The binder covers a largely β-stranded patch on a DUF5335 family protein from Cyclobacteriaceae, where exposed methionines, isoleucines and valines mix with polar side chains and accessible backbone. It is a helical minibinder of 85 residues. Every structure and binding effect described here is computed, and none has been measured.

Target sequence: MGSRGKIENEHWQNKLKAFSSTNKGRMATIVALGMTIIENKAFNSVIYDPILKGNDLVLAVDGFVHMVNEPVEMYITQEFNDMVSILEILDQNGMTTFLKLL

Starting design: MSEVEKEKIALLKEAIETAKKYLGAAEYEEAFNRARKLQIEYLTLAPKHSKTLTEEEAALYNELQKLLIEAKRRDAEAKAEKAKQ

Here is the predicted structure of the unmutated complex.
Amino acid sequence: MGSRGKIENEHWQNKLKAFSSTNKGRMATIVALGMTIIENKAFNSVIYDPILKGNDLVLAVDGFVHMVNEPVEMYITQEFNDMVSILEILDQNGMTTFLKLL
Amino acid sequence: MSEVEKEKIALLKEAIETAKKYLGAAEYEEAFNRARKLQIEYLTLAPKHSKTLTEEEAALYNELQKLLIEAKRRDAEAKAEKAKQ
Repeated sequence: MGSRGKIENEHWQNKLKAFSSTNKGRMATIVALGMTIIENKAFNSVIYDPILKGNDLVLAVDGFVHMVNEPVEMYITQEFNDMVSILEILDQNGMTTFLKLL
Repeated sequence: MSEVEKEKIALLKEAIETAKKYLGAAEYEEAFNRARKLQIEYLTLAPKHSKTLTEEEAALYNELQKLLIEAKRRDAEAKAEKAKQ
């Protein structure tokens, strides 16, 4: 039902800033390498600020943080109603992190 | 506690102690690199069929993430300060 689209690297910082603002408070689950790291926590932010903080992406939910080191590809999945349901991040080691929004 | 669960907890604890040791020695890049390798080992060891961290694992994992973030921050600050000299 949804469609998966790639976010080009040059747009990550600004698009993630807008993503964070738009989706703050949605219930979120983080999956890394097939493991559910944390589930059903209120989404706070996804920050990518490579100039000031290095080439790392930080996912924050209520009471919990997860870092993706050296991200290389990023995808969003939008449902039929254009609501983003998944943010997918691939790192340079081939490991995938999913942020799933409900 | 099963042998696998003990091994998973031990890896997370070792990653945390490693990060703290090298952060305390002001070896920020090494703190990050060494602790991240142990995190990757943890993620590849953890049983995929379970899919969810226990409460203890999640707390340790969260502490490790904060240490990795701190190591990166201090590394960036140290390199910026060196560049001014």

At the start, the binder's helix 2 touches target L33, M35, M67, N69 and M95. The following loop pairs its backbone with that of target T36. Helix 3 lies along the strand from target F64 to M67 and reaches target D56 through a salt bridge from binder K72. Each mutant is built on the incumbent, the best design so far, and compared with it.

The first mutant combines T52->K in the binder's loop with A58->Q in helix 3, and predicted affinity rises. Binder T52 rests against target T36; lysine keeps that contact and extends to form a salt bridge with target E39. Binder A58 only grazes target I37 and F64, whereas glutamine hydrogen-bonds to the backbone of target I37 and lies against I38. Both longer side chains find polar partners, so either could account for the gain. Both swaps are carried into the new incumbent.

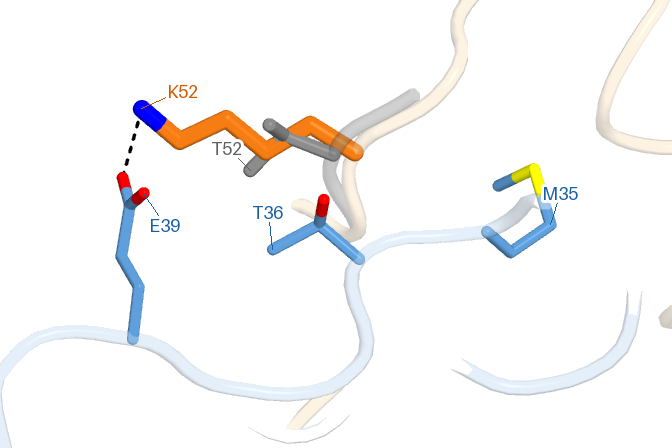
T52->K beside target M35, T36 and E39, with the old side chain in gray, the new one in orange and target residues in blue. Throughout, dashed lines are the polar contacts of just the one model drawn; a bond that most other predictions lack is treated as absent in the text.

With N62->S and Q65->W in helix 3, the binder is predicted to bind far more weakly. Binder N62 hydrogen-bonds to the backbone of target G63 and V65, but the shorter serine retains only the contact with target F64. Tryptophan gives up binder Q65's bond to the backbone of target M67 and bonds to target H66 instead. Binder Q58 also loses its backbone partner. The helix seems less well anchored to the strands, though the cost cannot be divided between the swaps.

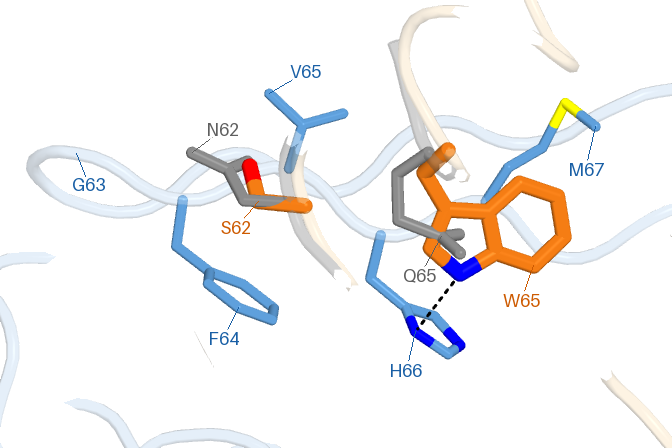
Q65->W and N62->S beside target G63, F64, V65, H66 and M67.

Q58->Y makes predicted affinity fall sharply. The tyrosine lies against target I38 and F64 but lacks glutamine's hydrogen bond to the backbone of target I37. In the nearby loop, binder L53 loses its backbone bond to target T36. A rigid ring probably fits poorly where a slim, flexible amide can reach the strand.

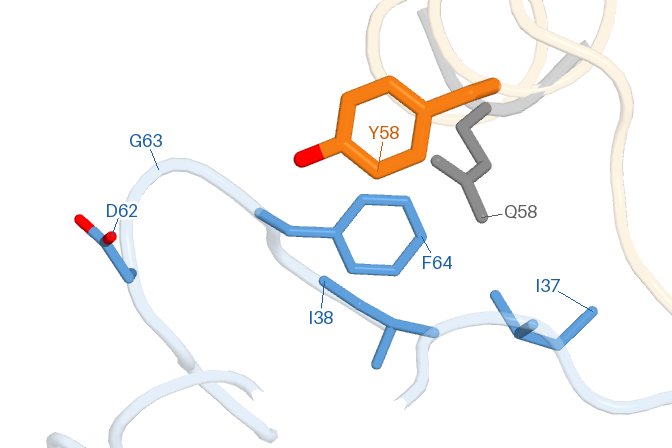
Q58->Y beside target I37, I38, G63 and F64.

L68->V, in helix 3, leaves predicted affinity about the same. The leucine only brushes target M67, and valine sits more firmly against it. That extra nonpolar contact brings no evident benefit, and the incumbent keeps L68.

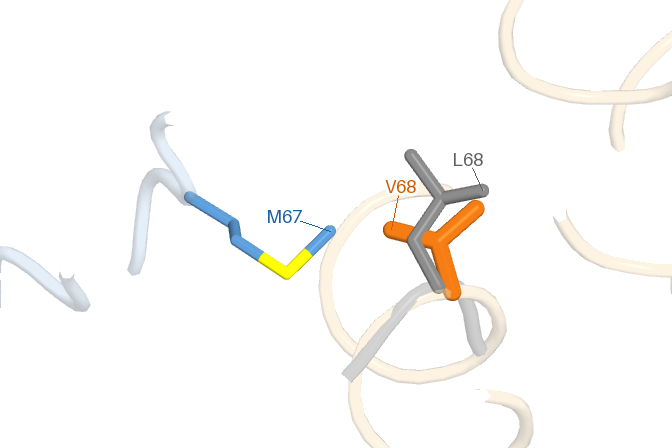
L68->V beside target M67.

The mutant carrying P47->K in helix 2 is predicted to bind more tightly. Proline touches target M35, while lysine reaches both M35 and L33. It forms no salt bridge, so the gain may come from the hydrocarbon part of its side chain covering this nonpolar patch. Removing proline may also relax the helix. Binder K52 and L53 loosen their contacts with target E39 and M35, respectively. K47 joins K52 and Q58 in the incumbent.

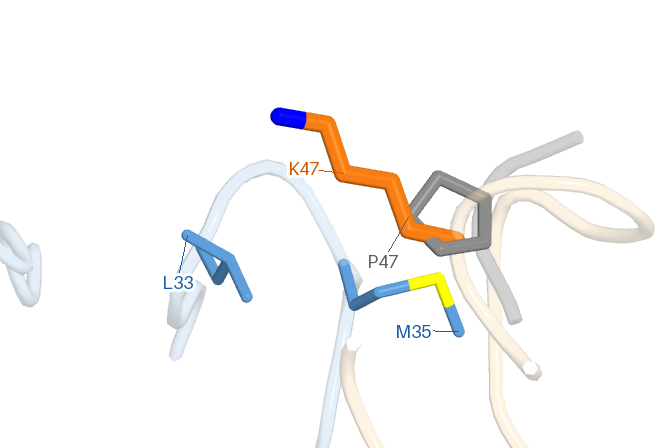
P47->K beside target L33 and M35.

Pairing F32->I in helix 2 with Q65->M in helix 3 produces little change in predicted affinity. Binder F32 rests on target M67 and N69, but isoleucine scarcely reaches N69. Methionine lies along target V65, H66 and M67 without glutamine's backbone hydrogen bond, and binder K72 loses its salt bridge. New contacts from binder L43 and L53 to the target's L33/M35 patch may offset these losses. The incumbent stands.

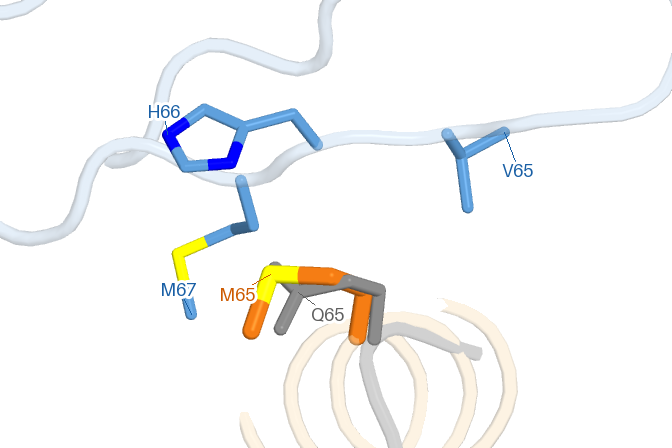
Q65->M beside target V65, H66 and M67.

For K72->Q in helix 3, predicted affinity holds roughly steady. Lysine forms a salt bridge with target D56 and touches target M67; glutamine keeps hold of D56 through a hydrogen bond. Binder L68 picks up contact with target M67, while a salt bridge seen in the incumbent between binder R36 and target D91 disappears. A neutral donor appears sufficient at position 72, but the swap is not kept.

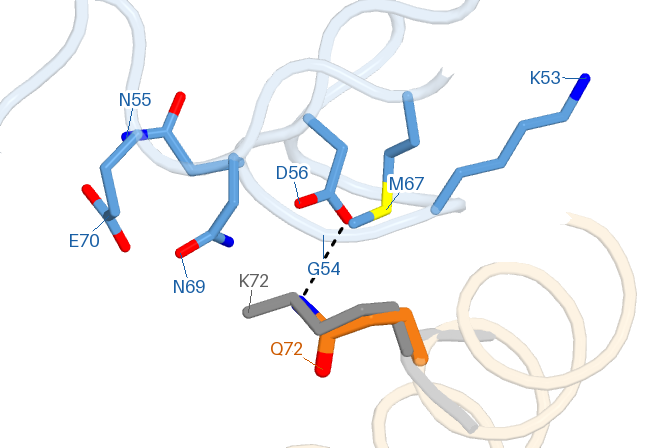
K72->Q beside target K53, D56, M67 and N69.

Predicted affinity falls with R36->M in helix 2. Methionine still touches target N69 but cannot replace arginine's salt bridge to target D91. The previous mutant loses that bridge at no apparent cost, so the bridge alone is an incomplete explanation. A nonpolar side chain may simply be a poor neighbor for the target's asparagine and aspartate.

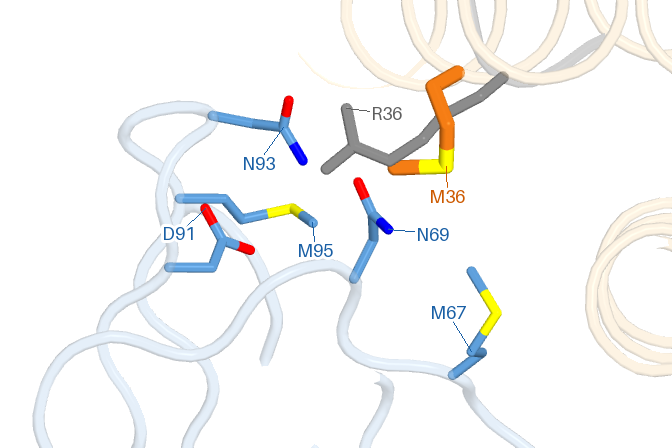
R36->M beside target N69, D91, N93 and M95.

K51->T in the loop, together with Q65->I, gives a mutant predicted to bind more weakly. Threonine preserves the bond to target T36, which runs from backbone to backbone. Isoleucine touches target V65 and H66 but loses glutamine's bond to the backbone of M67, and binder I69 and K72 slip away from target V65 and M67. Methionine also lacked that bond in a mutant with little predicted change, so isoleucine's branched shape may matter more. An effect of T51 cannot be excluded.

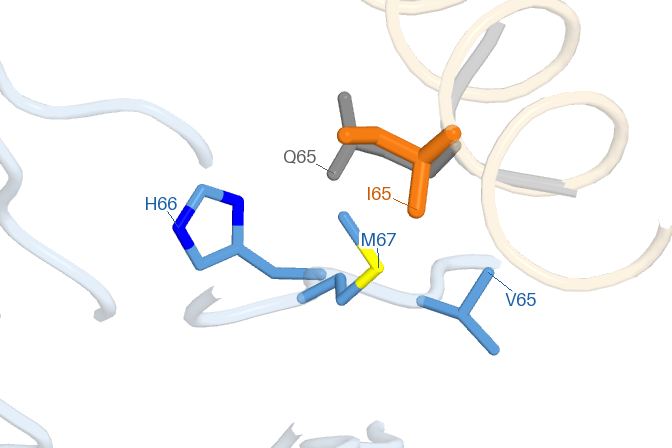
Q65->I beside target V65, H66 and M67.

When L53->F in the loop accompanies N62->D, predicted affinity falls a long way. Phenylalanine touches target M35 as well as I37, but leucine's backbone bond to target T36 is gone. Aspartate stays beside target F64 and loses asparagine's bonds to the backbone of G63 and V65. It is similar in size, yet its charged side chain cannot donate a hydrogen bond to a carbonyl. Either disruption could explain the drop.

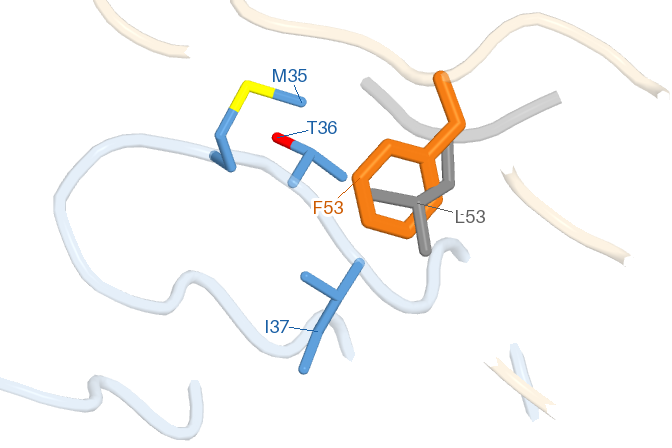
L53->F beside target M35, T36 and I37.

The loop swap S50->T has no clear effect on predicted affinity. Serine and threonine both make only glancing contact with target M35, so the added methyl group seems to have little to cover. Binder L43 gains contact with that methionine, and the incumbent is unchanged.

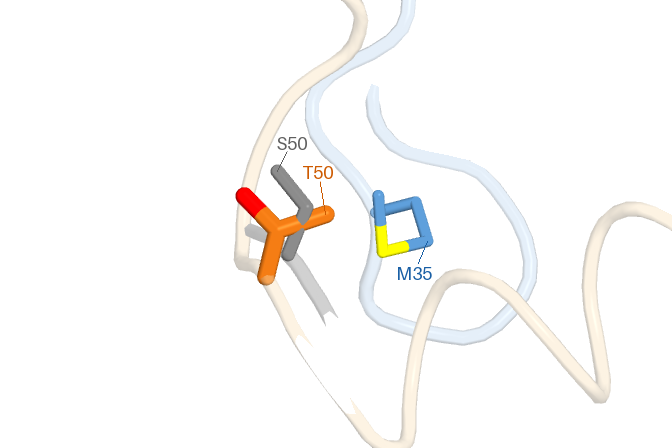
S50->T beside target M35.

With Q58->F, the design is predicted to bind much more weakly. The ring contacts target I37, I38 and F64 but cannot hydrogen-bond to the backbone of I37. Further along helix 3, binder Y61 loses target H66, and binder N62 loses its bond to the backbone of target G63. Together with the tyrosine result, this suggests that aromatic bulk here disturbs neighboring polar contacts, despite the nonpolar surroundings.

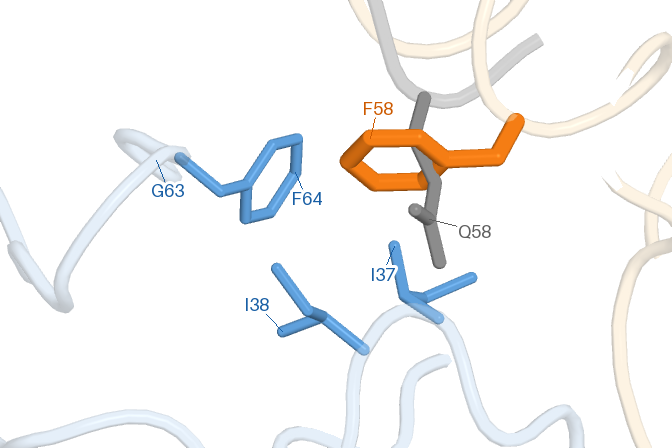
Q58->F beside target I37, I38, G63 and F64.

Predicted affinity is essentially unmoved by K66->Q in helix 3. Both side chains merely skim target V65, and no other contact changes. The charge at this peripheral position appears unimportant, and K66 stays.

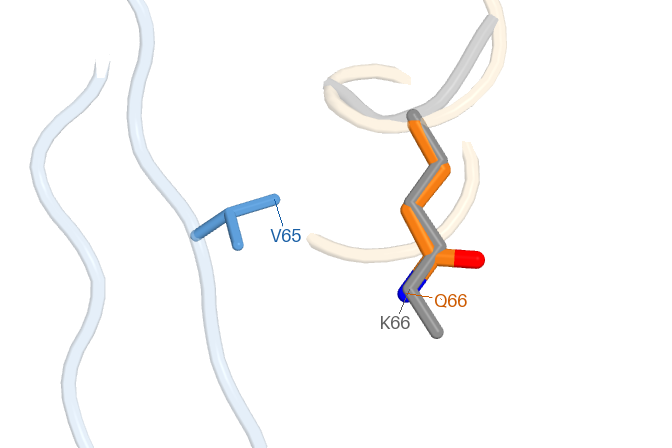
K66->Q beside target V65.

A mutant with R36->L and A46->L, both in helix 2, is predicted to bind more weakly. Binder L36 touches target N69 without the salt bridge to D91, and binder L46 rests on target M35 as alanine does. In the loop, binder K51 and K52 both lose their hold on target T36. The outcome echoes that of methionine at 36, although added bulk at 46 could also be shifting the loop.

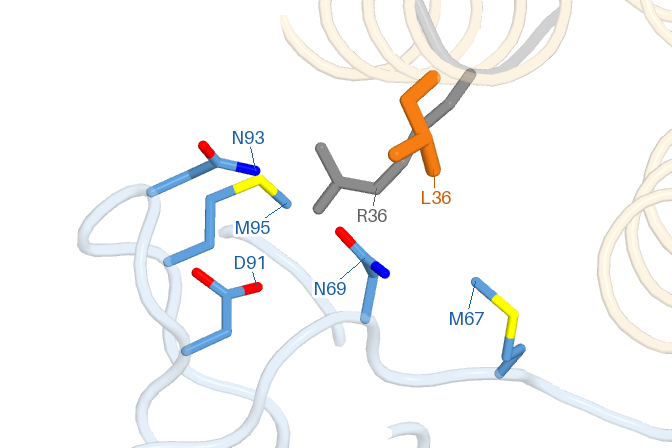
R36->L beside target N69, D91, N93 and M95.

R36->Q combined with K47->R keeps predicted affinity near the incumbent's. Glutamine trades the salt bridge to target D91 for a hydrogen bond to target N69. Arginine covers target L33 and M35 as lysine does and adds a bond to the backbone of L33. Each replacement seems able to fill its predecessor's role, though opposing effects could be canceling. Neither is carried forward.

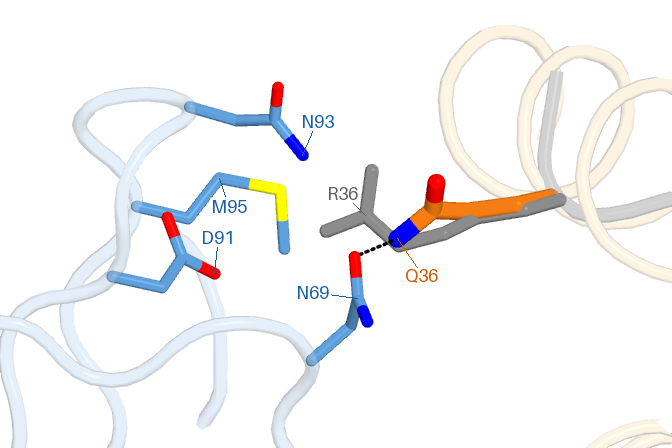
R36->Q beside target N69, D91, N93 and M95.

After I40->S in helix 2, predicted affinity stays about level. In the incumbent, isoleucine has only a faint contact with target N93 and M95, and serine has no lasting contact at all. Binder R36 loses its salt bridge, and binder L43 takes over from K47 at target L33. Position 40 appears to contribute little, and the incumbent remains.

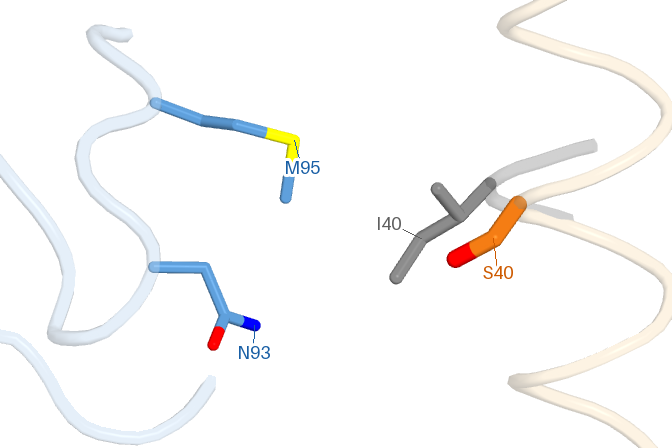
I40->S beside target N93 and M95.

The K52->Q mutant is predicted to bind about as tightly as the incumbent, which is retained. Glutamine keeps the contact with target T36 but drops the salt bridge to E39. That bridge therefore looks dispensable. This hints that Q58 supplies more of the first mutant's gain, although A58->Q is never tested alone.

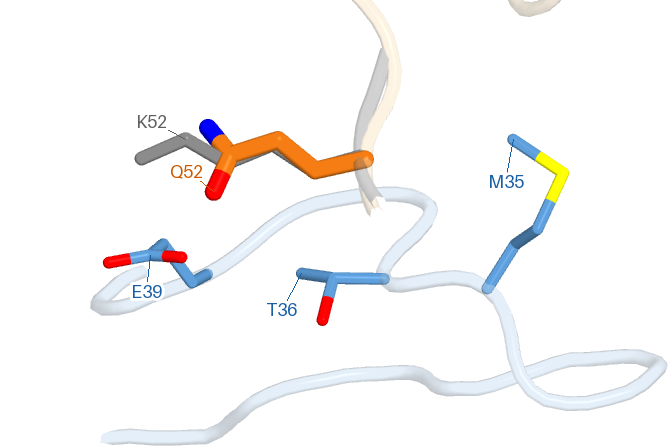
K52->Q beside target M35, T36 and E39.

Combining K51->M with K72->Q makes no appreciable difference to predicted affinity. Methionine maintains the backbone bond to target T36, as befits a contact that does not use the side chain. Glutamine again replaces the salt bridge to target D56 with a hydrogen bond, while binder L68 meets target M67. Both swaps are left behind.

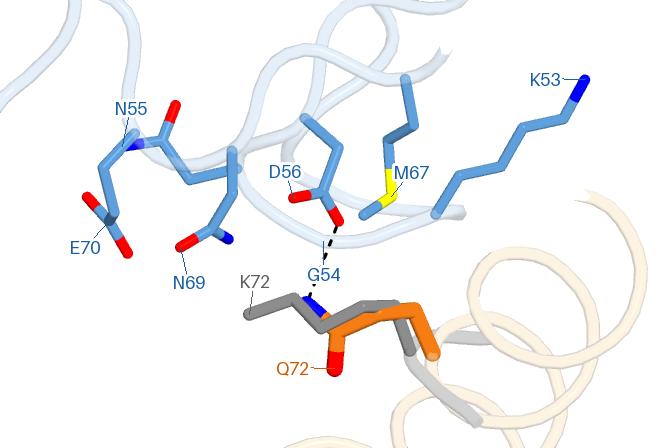
K72->Q beside target K53, D56, M67 and N69.

R36->Q on its own leaves predicted affinity much as it is. The salt bridge to target D91 gives way to a hydrogen bond with target N69. Since methionine alone lowers predicted affinity and glutamine does not, position 36 seems to need a polar tip more than a positive charge. The incumbent keeps its arginine.

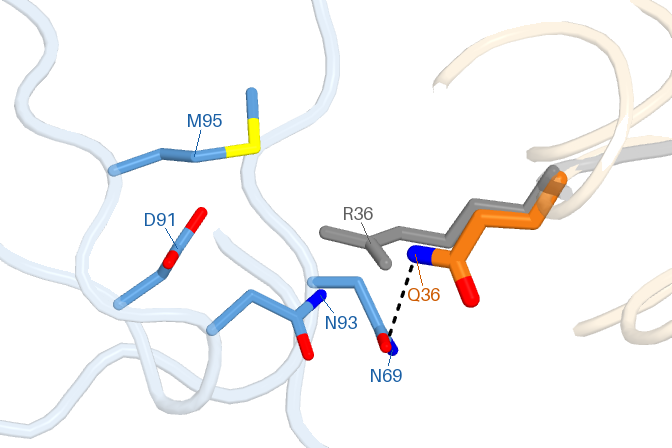
R36->Q beside target N69, D91, N93 and M95.

The best design overall carries P47->K, T52->K and A58->Q. It is predicted to bind far more tightly than the starting design, and its interface is modelled with confidence.

Final design: MSEVEKEKIALLKEAIETAKKYLGAAEYEEAFNRARKLQIEYLTLAKKHSKKLTEEEQALYNELQKLLIEAKRRDAEAKAEKAKQ

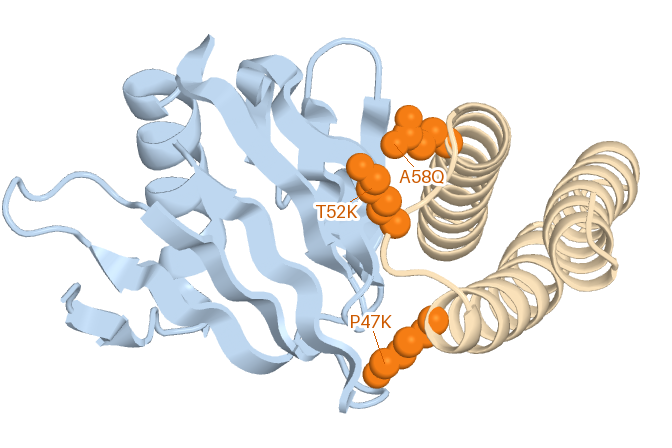
The whole final complex, with the target in pale blue, the binder in pale orange and the side chains that differ from the start as orange spheres.

The predictions favor a binder that hydrogen-bonds to this target's exposed backbone while covering the nonpolar side chains alongside it. In helix 3, that means a slim amide at binder position 58, where glutamine reaches the backbone of target I37. They also support retaining binder N62 and Q65 along the target's G63 to M67 stretch, though these are changed only in pairs and methionine appears tolerable at 65. Binder Y61 and I69 provide packing against the same strand but are never varied. In the loop, the backbones of binder residues 51 and 53 pair with target T36.

Toward the edges, the predictions favor a long side chain such as lysine at binder position 47, over target L33 and M35. They favor arginine or glutamine at 36, near target N69 and D91, and accept lysine or glutamine at 52 and 72, where salt bridges appear optional. The swaps tried at binder positions 40, 50, 66 and 68 matter little. The clearest things to avoid are aromatic rings at 58 and a nonpolar side chain at 36. Paired swaps also argue for caution with serine or aspartate at 62, tryptophan or isoleucine at 65, and added bulk at 46 or 53.